The target is 1-acyl-sn-glycerol-3-phosphate acyltransferase from an Actinomycetota bacterium.

Target sequence: MADKPKPGIGRVALQSGAVVVPVAIYGSQKVRNWKKLQAPKVRVSFGEPLRYEIVADPTREQQQAVADEIFAEIKALYAELEASAKS

Starting antibody Fv, with heavy chain (HC) and light chain (LC) each numbered sequentially: VH: QVHLVQSGAEVKEPGSSVTVSCKASGGILGIFRISWVRQAPGQGLEWMGGIDQIRGTATSAQRFQGRVTFTADESTTTVYMDLSSLRSDDTAVYYCARQVRFRASPTKPSDSRVFDSWGQGTLVTVSS VL: EIVMTQSPATLSLSSGERATLSCRASRSVSNKLAWYQQKPGQAPRLLIYDASHRATGFSARFAGSGSGTEFTLTISSLQSEDSAIYYCQQDESKDTFTFGQGTKVEIK

Computed backbone of the complex, before any changes:
Amino acid sequence: MADKPKPGIGRVALQSGAVVVPVAIYGSQKVRNWKKLQAPKVRVSFGEPLRYEIVADPTREQQQAVADEIFAEIKALYAELEASAKS
Amino acid sequence: QVHLVQSGAEVKEPGSSVTVSCKASGGILGIFRISWVRQAPGQGLEWMGGIDQIRGTATSAQRFQGRVTFTADESTTTVYMDLSSLRSDDTAVYYCARQVRFRASPTKPSDSRVFDSWGQGTLVTVSS
Amino acid sequence: EIVMTQSPATLSLSSGERATLSCRASRSVSNKLAWYQQKPGQAPRLLIYDASHRATGFSARFAGSGSGTEFTLTISSLQSEDSAIYYCQQDESKDTFTFGQGTKVEIK
């Protein structure tokens, strides 16, 4: 993927030292046919709890690196959900 | 910060069972990955197994398979360890501990799984 | 199962001395090695993760090194509050963990 996440989540993770749980959501964008009574089919997957060593004043590069890692975890979860939905 | 609070000390007869509880403050996320580690008097740490609440699975160390069961109650954010067929060498302090992937630096990838929060320990004494 | 062997069993040193603790794995655990400090009557506390990275709240006097099968924890200037038992822990196995037997560090 060419897109990069904004660094804000990286800054929060580094400044707080809080546990981050990546979450992927599949099926929230599907078109719904109101003439058929269809329940939304949304699947959710959680990643392993992740924690970073605290950095009080993280650089932009540090923030971006953490944001990139979290985003990669979400993308991997999404790919697994997408694969399982097609089988 | 997650605080893990365990049930109180117990004295048990050989052949009986014990249940130790571990309640997490800070909601359901505190019990996503919990391991149990015991320590006999004067001895080292011994990993017993744990629960992966995300996948709904449990893993036991080989030596405890068949005797230990791990469960969770999401509504009370509590996990339980049940150890059966107690013997005198099961006398130990039993700890619950939260597992995380702890990253050292945003510029260096890490896959280390560590126990970053521990309960206070529960002494289980099996009389002989 | 990966067996973790620590040495020495007990390390008795004077205040200010350098303490060197060894941990050996029965097969490679790459950098997936942690150290814990346990004081009497307390739960273990995470000290080092990823072989060499110090946890928040520990002095720079604590340093971890090594990779593969050989790991070292060094305390550069031993203080009285460093009296404790130190355990290494591997996580190279997927859902299993093993600890070393521990090294007791004591002053005098």

Nothing here rests on a binding measurement; every structure and every effect is a prediction.

What happens when HC F102M and R103K are made together in CDR-H3?

Result: Predicted affinity is about unchanged. The starting design cannot be placed reliably on the target, whereas this variant can: HC M102 rests against target R51, and HC K103 lies against target L50, Y52 and E69, with a backbone hydrogen bond to R51 and a salt bridge to E69. These contacts bring no clear gain, so the starting design remains the baseline, the best design so far and the one on which the next variant is built.

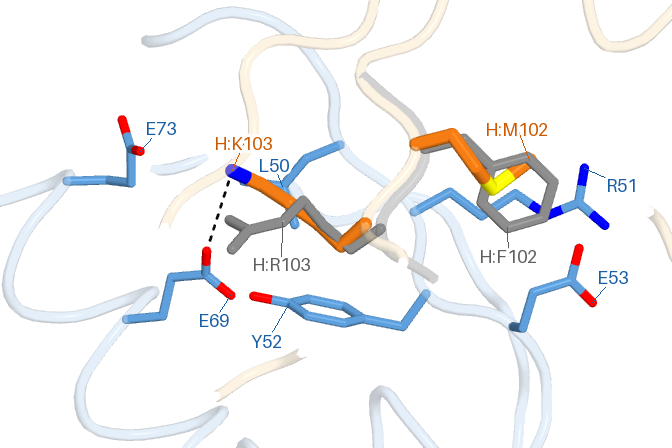
HC F102M and R103K near target R51, Y52 and E69, with old side chains gray, new ones orange and target residues blue. Only one of the repeated predictions is pictured each time, with dashes for its possible hydrogen bonds; the description keeps to bonds found in a majority of the models.

How does HC V100Y, earlier in the same loop, fare?

Result: It is expected to reduce affinity and is dropped. A large aromatic ring may be harder to accommodate than valine, but neither design has a dependable binding geometry to show this.

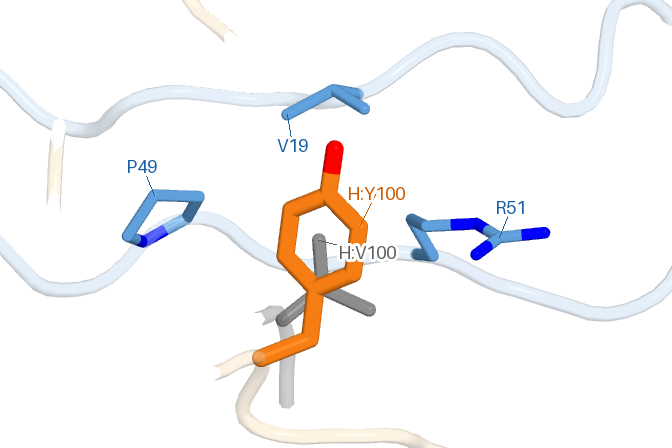
HC V100Y with target V19, P49 and R51.

What about HC V100I?

Result: The replacement is predicted to be tolerated, without benefit. Isoleucine keeps the branched, nonpolar character of valine, and the placement stays uncertain. The baseline stands.

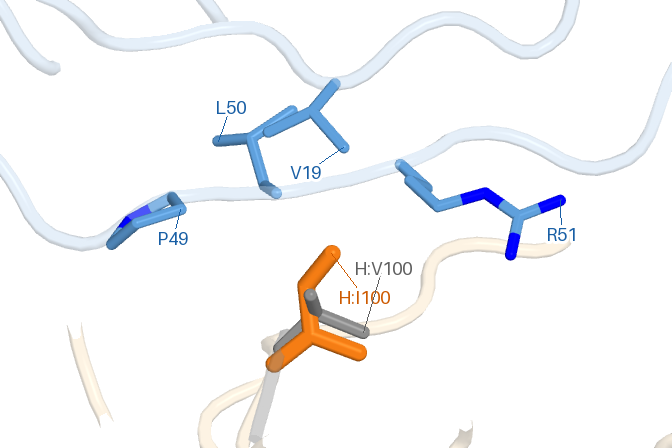
HC V100I with target P49, L50 and R51.

What does HC I54V do in CDR-H2?

Result: Predicted affinity barely moves, and the variant is set aside. The side chain loses one carbon, with no trustworthy contacts to compare.

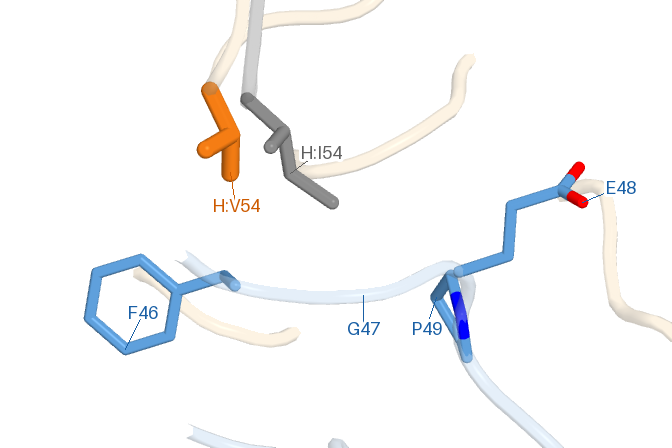
HC I54V with target F46 and P49.

How does the design respond to LC T56Y in CDR-L2?

Result: It is predicted to bind about as well as before. The larger side chain leaves the complex poorly defined, and LC T56 stays.

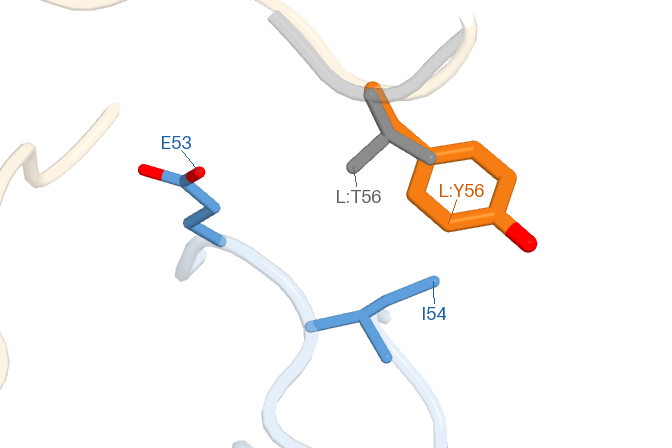
LC T56Y with target E53 and I54.

What is the effect of HC V100Q?

Result: Predicted affinity increases, and this variant becomes the baseline. The antibody now settles into a defined position, with HC Q100 against target R51. Glutamine is flexible and polar, and may suit the surroundings of an arginine better than valine, isoleucine or tyrosine.

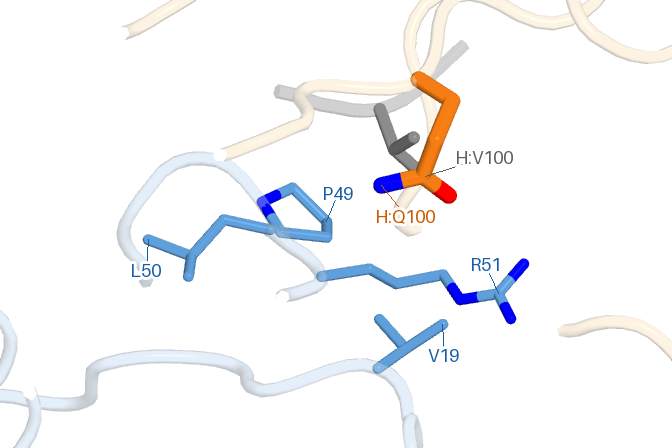
HC V100Q with target P49, L50 and R51.

What follows from HC D116E, at the base of CDR-H3?

Result: It is predicted to be highly damaging and is discarded. HC D116 has no persistent contact with the target, yet lengthening it leaves the complex unresolved. The contacts do not explain this; the aspartate may help shape the loop.

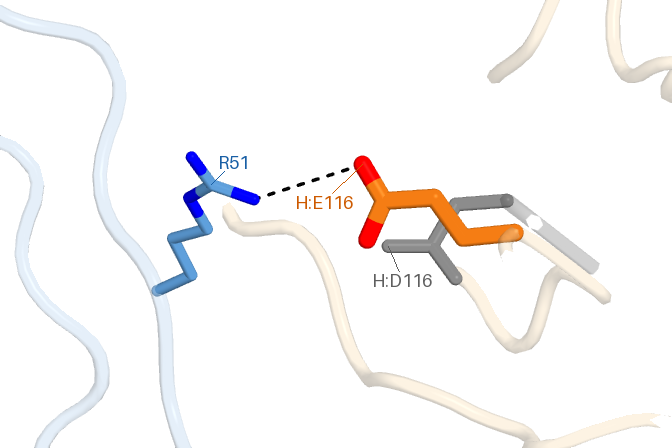
HC D116E with target R51.

How do HC R103L and P109A behave together in CDR-H3?

Result: Predicted affinity decreases sharply, so neither is kept. In the baseline, HC R103 forms salt bridges with target E69 and E73, leans on Y52 and pairs its backbone with R51 and E53. HC P109 only grazes target E69. The variant has no reliable placement. Losing the positive charge is a plausible cause, although removing proline could also loosen the loop.

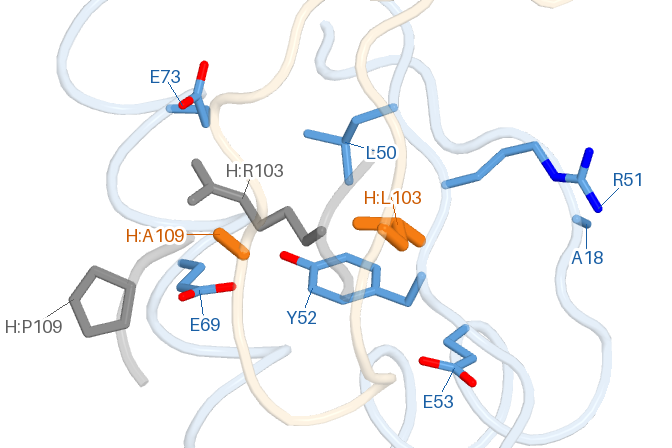
HC R103L and P109A, overlaid on the earlier design's pose, with target Y52, E69 and E73.

What does HC F102M do on its own?

Result: This variant is predicted to bind much worse and is dropped. HC F102 lies against target R51, while the methionine version cannot be positioned with confidence. The same replacement was tolerated alongside HC R103K in the starting design, so its effect may depend on its neighbours, or that design had little to lose.

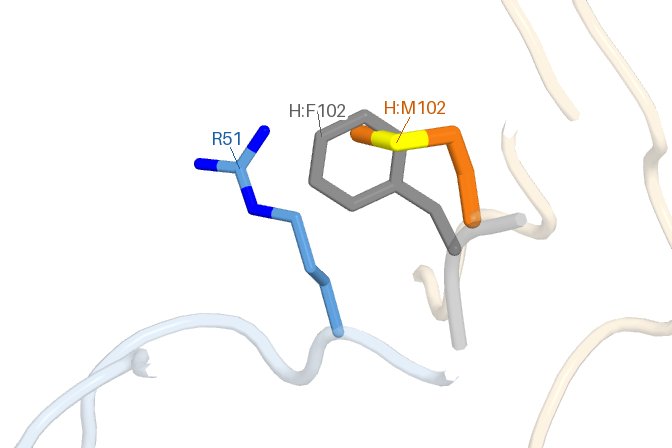
HC F102M with target R51.

What if HC F32W in CDR-H1 accompanies HC R101K in CDR-H3?

Result: The pair is expected to reduce affinity greatly, and the baseline holds. HC F32 touches target V19. HC R101 runs along target E48, P49 and L50, bonds to the backbone of R51 and forms a salt bridge with E73. Afterwards the binding geometry is uncertain. Lysine keeps the charge but has less reach and fewer hydrogen-bond donors, while tryptophan adds bulk; either could be responsible.

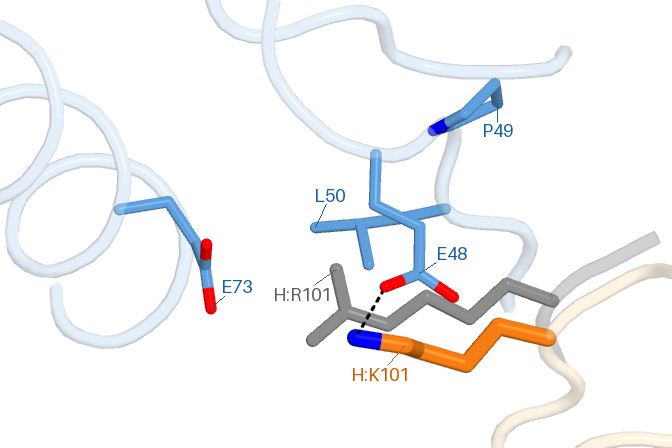
HC R101K with target E48, P49, L50 and E73.

What comes of combining HC F102I with R103K?

Result: Predicted affinity increases substantially, making this the new baseline. HC I102 keeps the contact with target R51 and adds E53, which framework residue LC Y49 now also meets. HC K103 retains the backbone bonds to target R51 and E53 and the salt bridge to E69, loses the bridge to E73 and gains contact with L50. Branched isoleucine favors an extended backbone and may support this strand-like pairing, but the two replacements are not separated here.

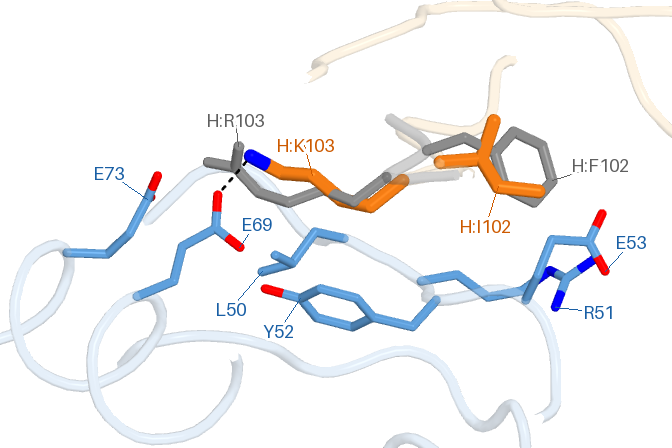
HC F102I and R103K with target R51, E53 and E69.

How do HC R101L and R113Y, both in CDR-H3, affect the design?

Result: They are predicted to be very damaging and are not retained. HC L101 preserves the backbone bond to target R51, but loses the salt bridge to E73, the hydrogen bond to the E48 backbone and the contact with P49. HC Y113 trades a salt bridge with target E48 for a hydrogen bond. HC I102 and LC Y49 lose touch with target E53, and new contacts elsewhere, including LC H53 with that residue, do not compensate. Removing two positive charges from this acidic patch probably accounts for the loss.

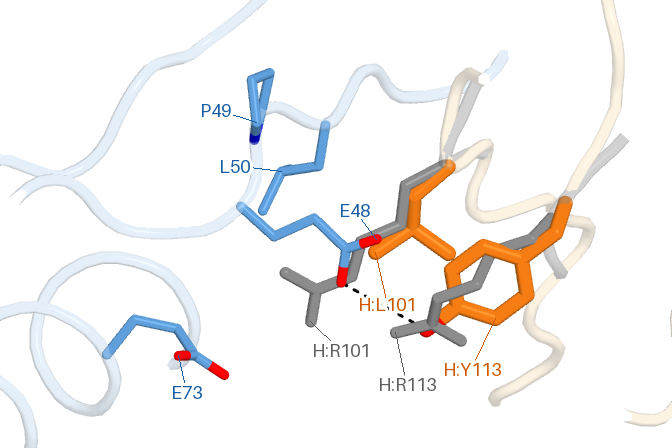
HC R101L and R113Y with target E48 and E73.

What happens with HC F32L plus LC Y49A?

Result: The variant is predicted to bind far worse, with no well-defined complex, and is discarded. HC F32 has no lasting target contact in this baseline, whereas LC Y49 both lies against target E53 and hydrogen-bonds to it. Alanine can replace neither the ring nor the hydroxyl, making it the likelier cause, though HC F32 may have a structural role.

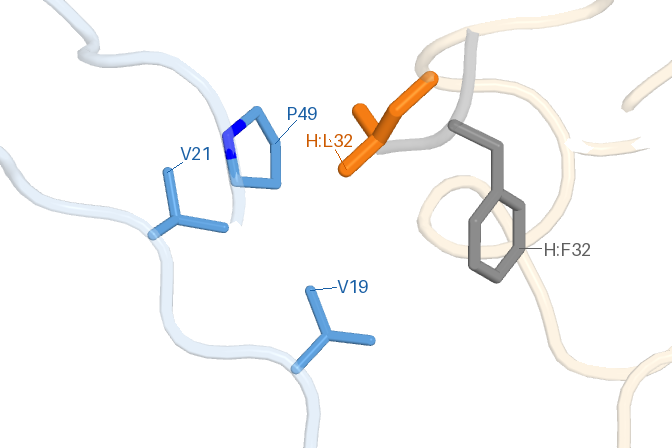
HC F32L, overlaid on the earlier design's pose, with target V19, V21 and P49.

What about HC K103R together with LC N31T in CDR-L1?

Result: Predicted affinity stays level, as does the choice of baseline. HC R103 makes the same contacts as lysine, including the salt bridge to target E69. LC position 31 has no steady contact either way, and HC F32 regains target V19. Either basic residue seems to serve, hinting that the earlier gain owed more to HC F102I.

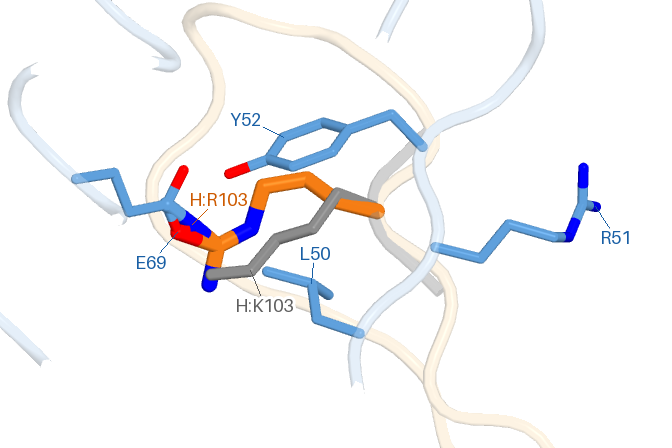
HC K103R with target L50, Y52 and E69.

How does HC I102W fare?

Result: A large decrease in affinity is predicted, so isoleucine stays. HC I102 sits against target R51 and E53, and with tryptophan no convincing arrangement emerges. The indole may be too bulky, but size cannot be everything, since methionine also fared poorly here.

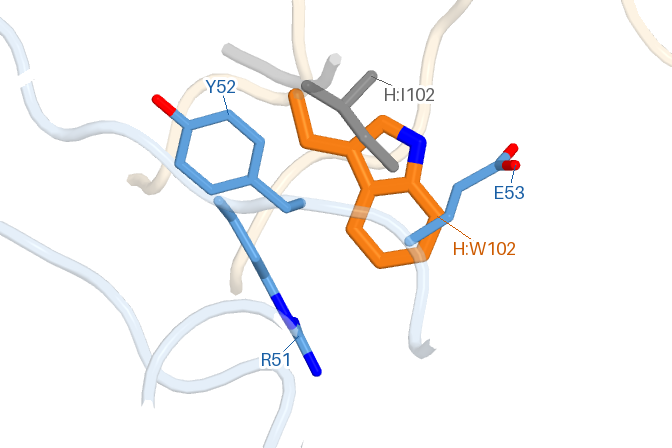
HC I102W with target R51 and E53.

What does HC R101E do?

Result: It is expected to reduce affinity severely and is dropped. The arginine bridges to target E73 and hydrogen-bonds to the backbone of E48; the glutamate variant has no settled position. A negative charge between these two acidic residues is probably repelled. This single replacement gives the clearest evidence that HC R101 matters.

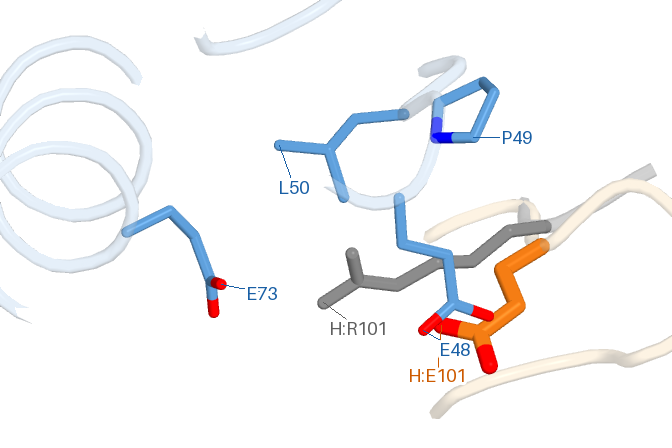
HC R101E with target E48, L50 and E73.

What is the effect of HC I54V combined with D111V in CDR-H3?

Result: The pair is predicted to be advantageous and becomes the baseline. HC V54 keeps contact with target F46 but gives up V21 and P49, and HC I31 and F32 now meet P49. HC R101 exchanges its packing against target P49 for a hydrogen bond to that residue's backbone, while HC I102 loses target E53. HC V111 brushes target L50 and E69, where aspartate made no steady contact. Removing a negative charge near target E69 may help. HC I54V alone was neutral, but in a different background, so the credit remains shared.

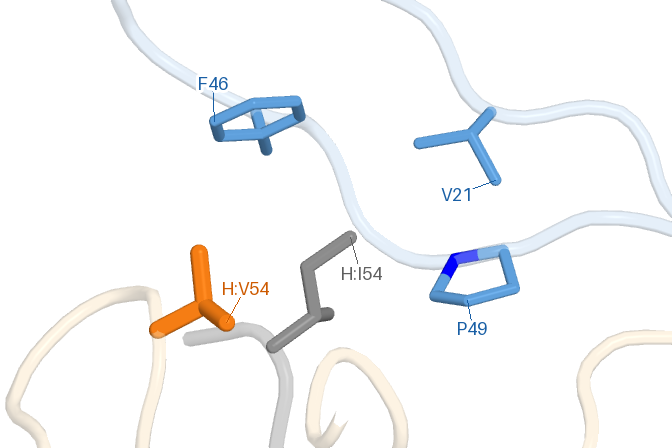
HC I54V with target V21, F46 and P49.

What follows from HC R101Y with K103H?

Result: Predicted affinity decreases steeply, and the baseline is retained. HC R101 forms salt bridges with target E48 and E73, and HC K103 with target E69. Tyrosine is neutral and histidine mostly so, which probably explains why the variant cannot be placed reliably, although their separate effects are unknown.

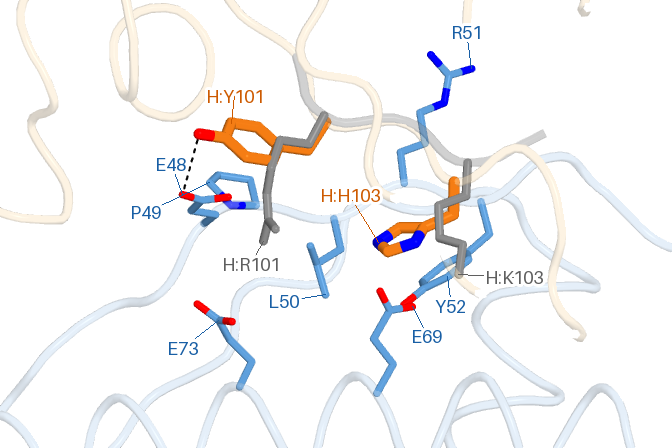
HC R101Y and K103H with target E48, E69 and E73.

The best design overall carries HC I54V, V100Q, F102I, R103K and D111V. It is predicted to bind much better than the starting design, with moderate confidence in the modelled interface.

Final sequence: VH: QVHLVQSGAEVKEPGSSVTVSCKASGGILGIFRISWVRQAPGQGLEWMGGIDQVRGTATSAQRFQGRVTFTADESTTTVYMDLSSLRSDDTAVYYCARQQRIKASPTKPSVSRVFDSWGQGTLVTVSS VL: EIVMTQSPATLSLSSGERATLSCRASRSVSNKLAWYQQKPGQAPRLLIYDASHRATGFSARFAGSGSGTEFTLTISSLQSEDSAIYYCQQDESKDTFTFGQGTKVEIK

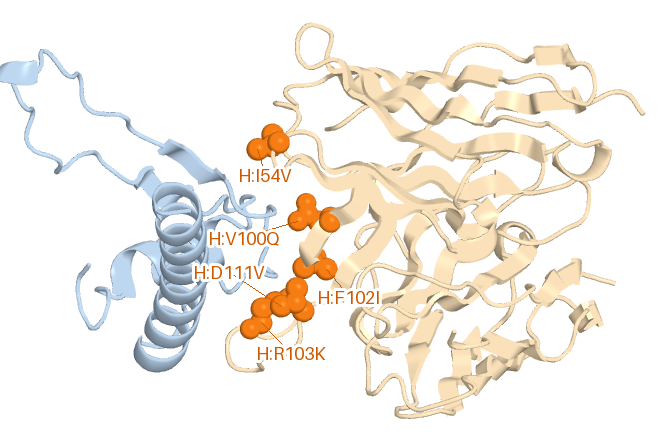
The final complex, with the target pale blue, the binder pale orange and side chains that differ from the start as orange spheres.

The predictions favor a CDR-H3 whose backbone pairs with target R51 and E53 while basic side chains reach the nearby glutamates. That means arginine at HC 101 for target E48 and E73, and lysine or arginine at HC 103 for target E69. Between them, compact, branched isoleucine at HC 102 does best against target R51. Glutamine is preferred at HC 100, though it is not a main contact in the final model.

Around this core, nonpolar HC I31, F32 and V54 cover target V19, V21, F46 and P49. HC P106 and T107 rest on target Q62, with the proline also meeting target L14, and LC Y49 hydrogen-bonds to target E53. The predictions argue against an acidic residue at HC 101, tyrosine at HC 100, methionine or tryptophan at HC 102, and glutamate at HC 116. From paired replacements, they also caution against removing the positive charge at HC 101, 103 or 113, or the tyrosine at LC 49.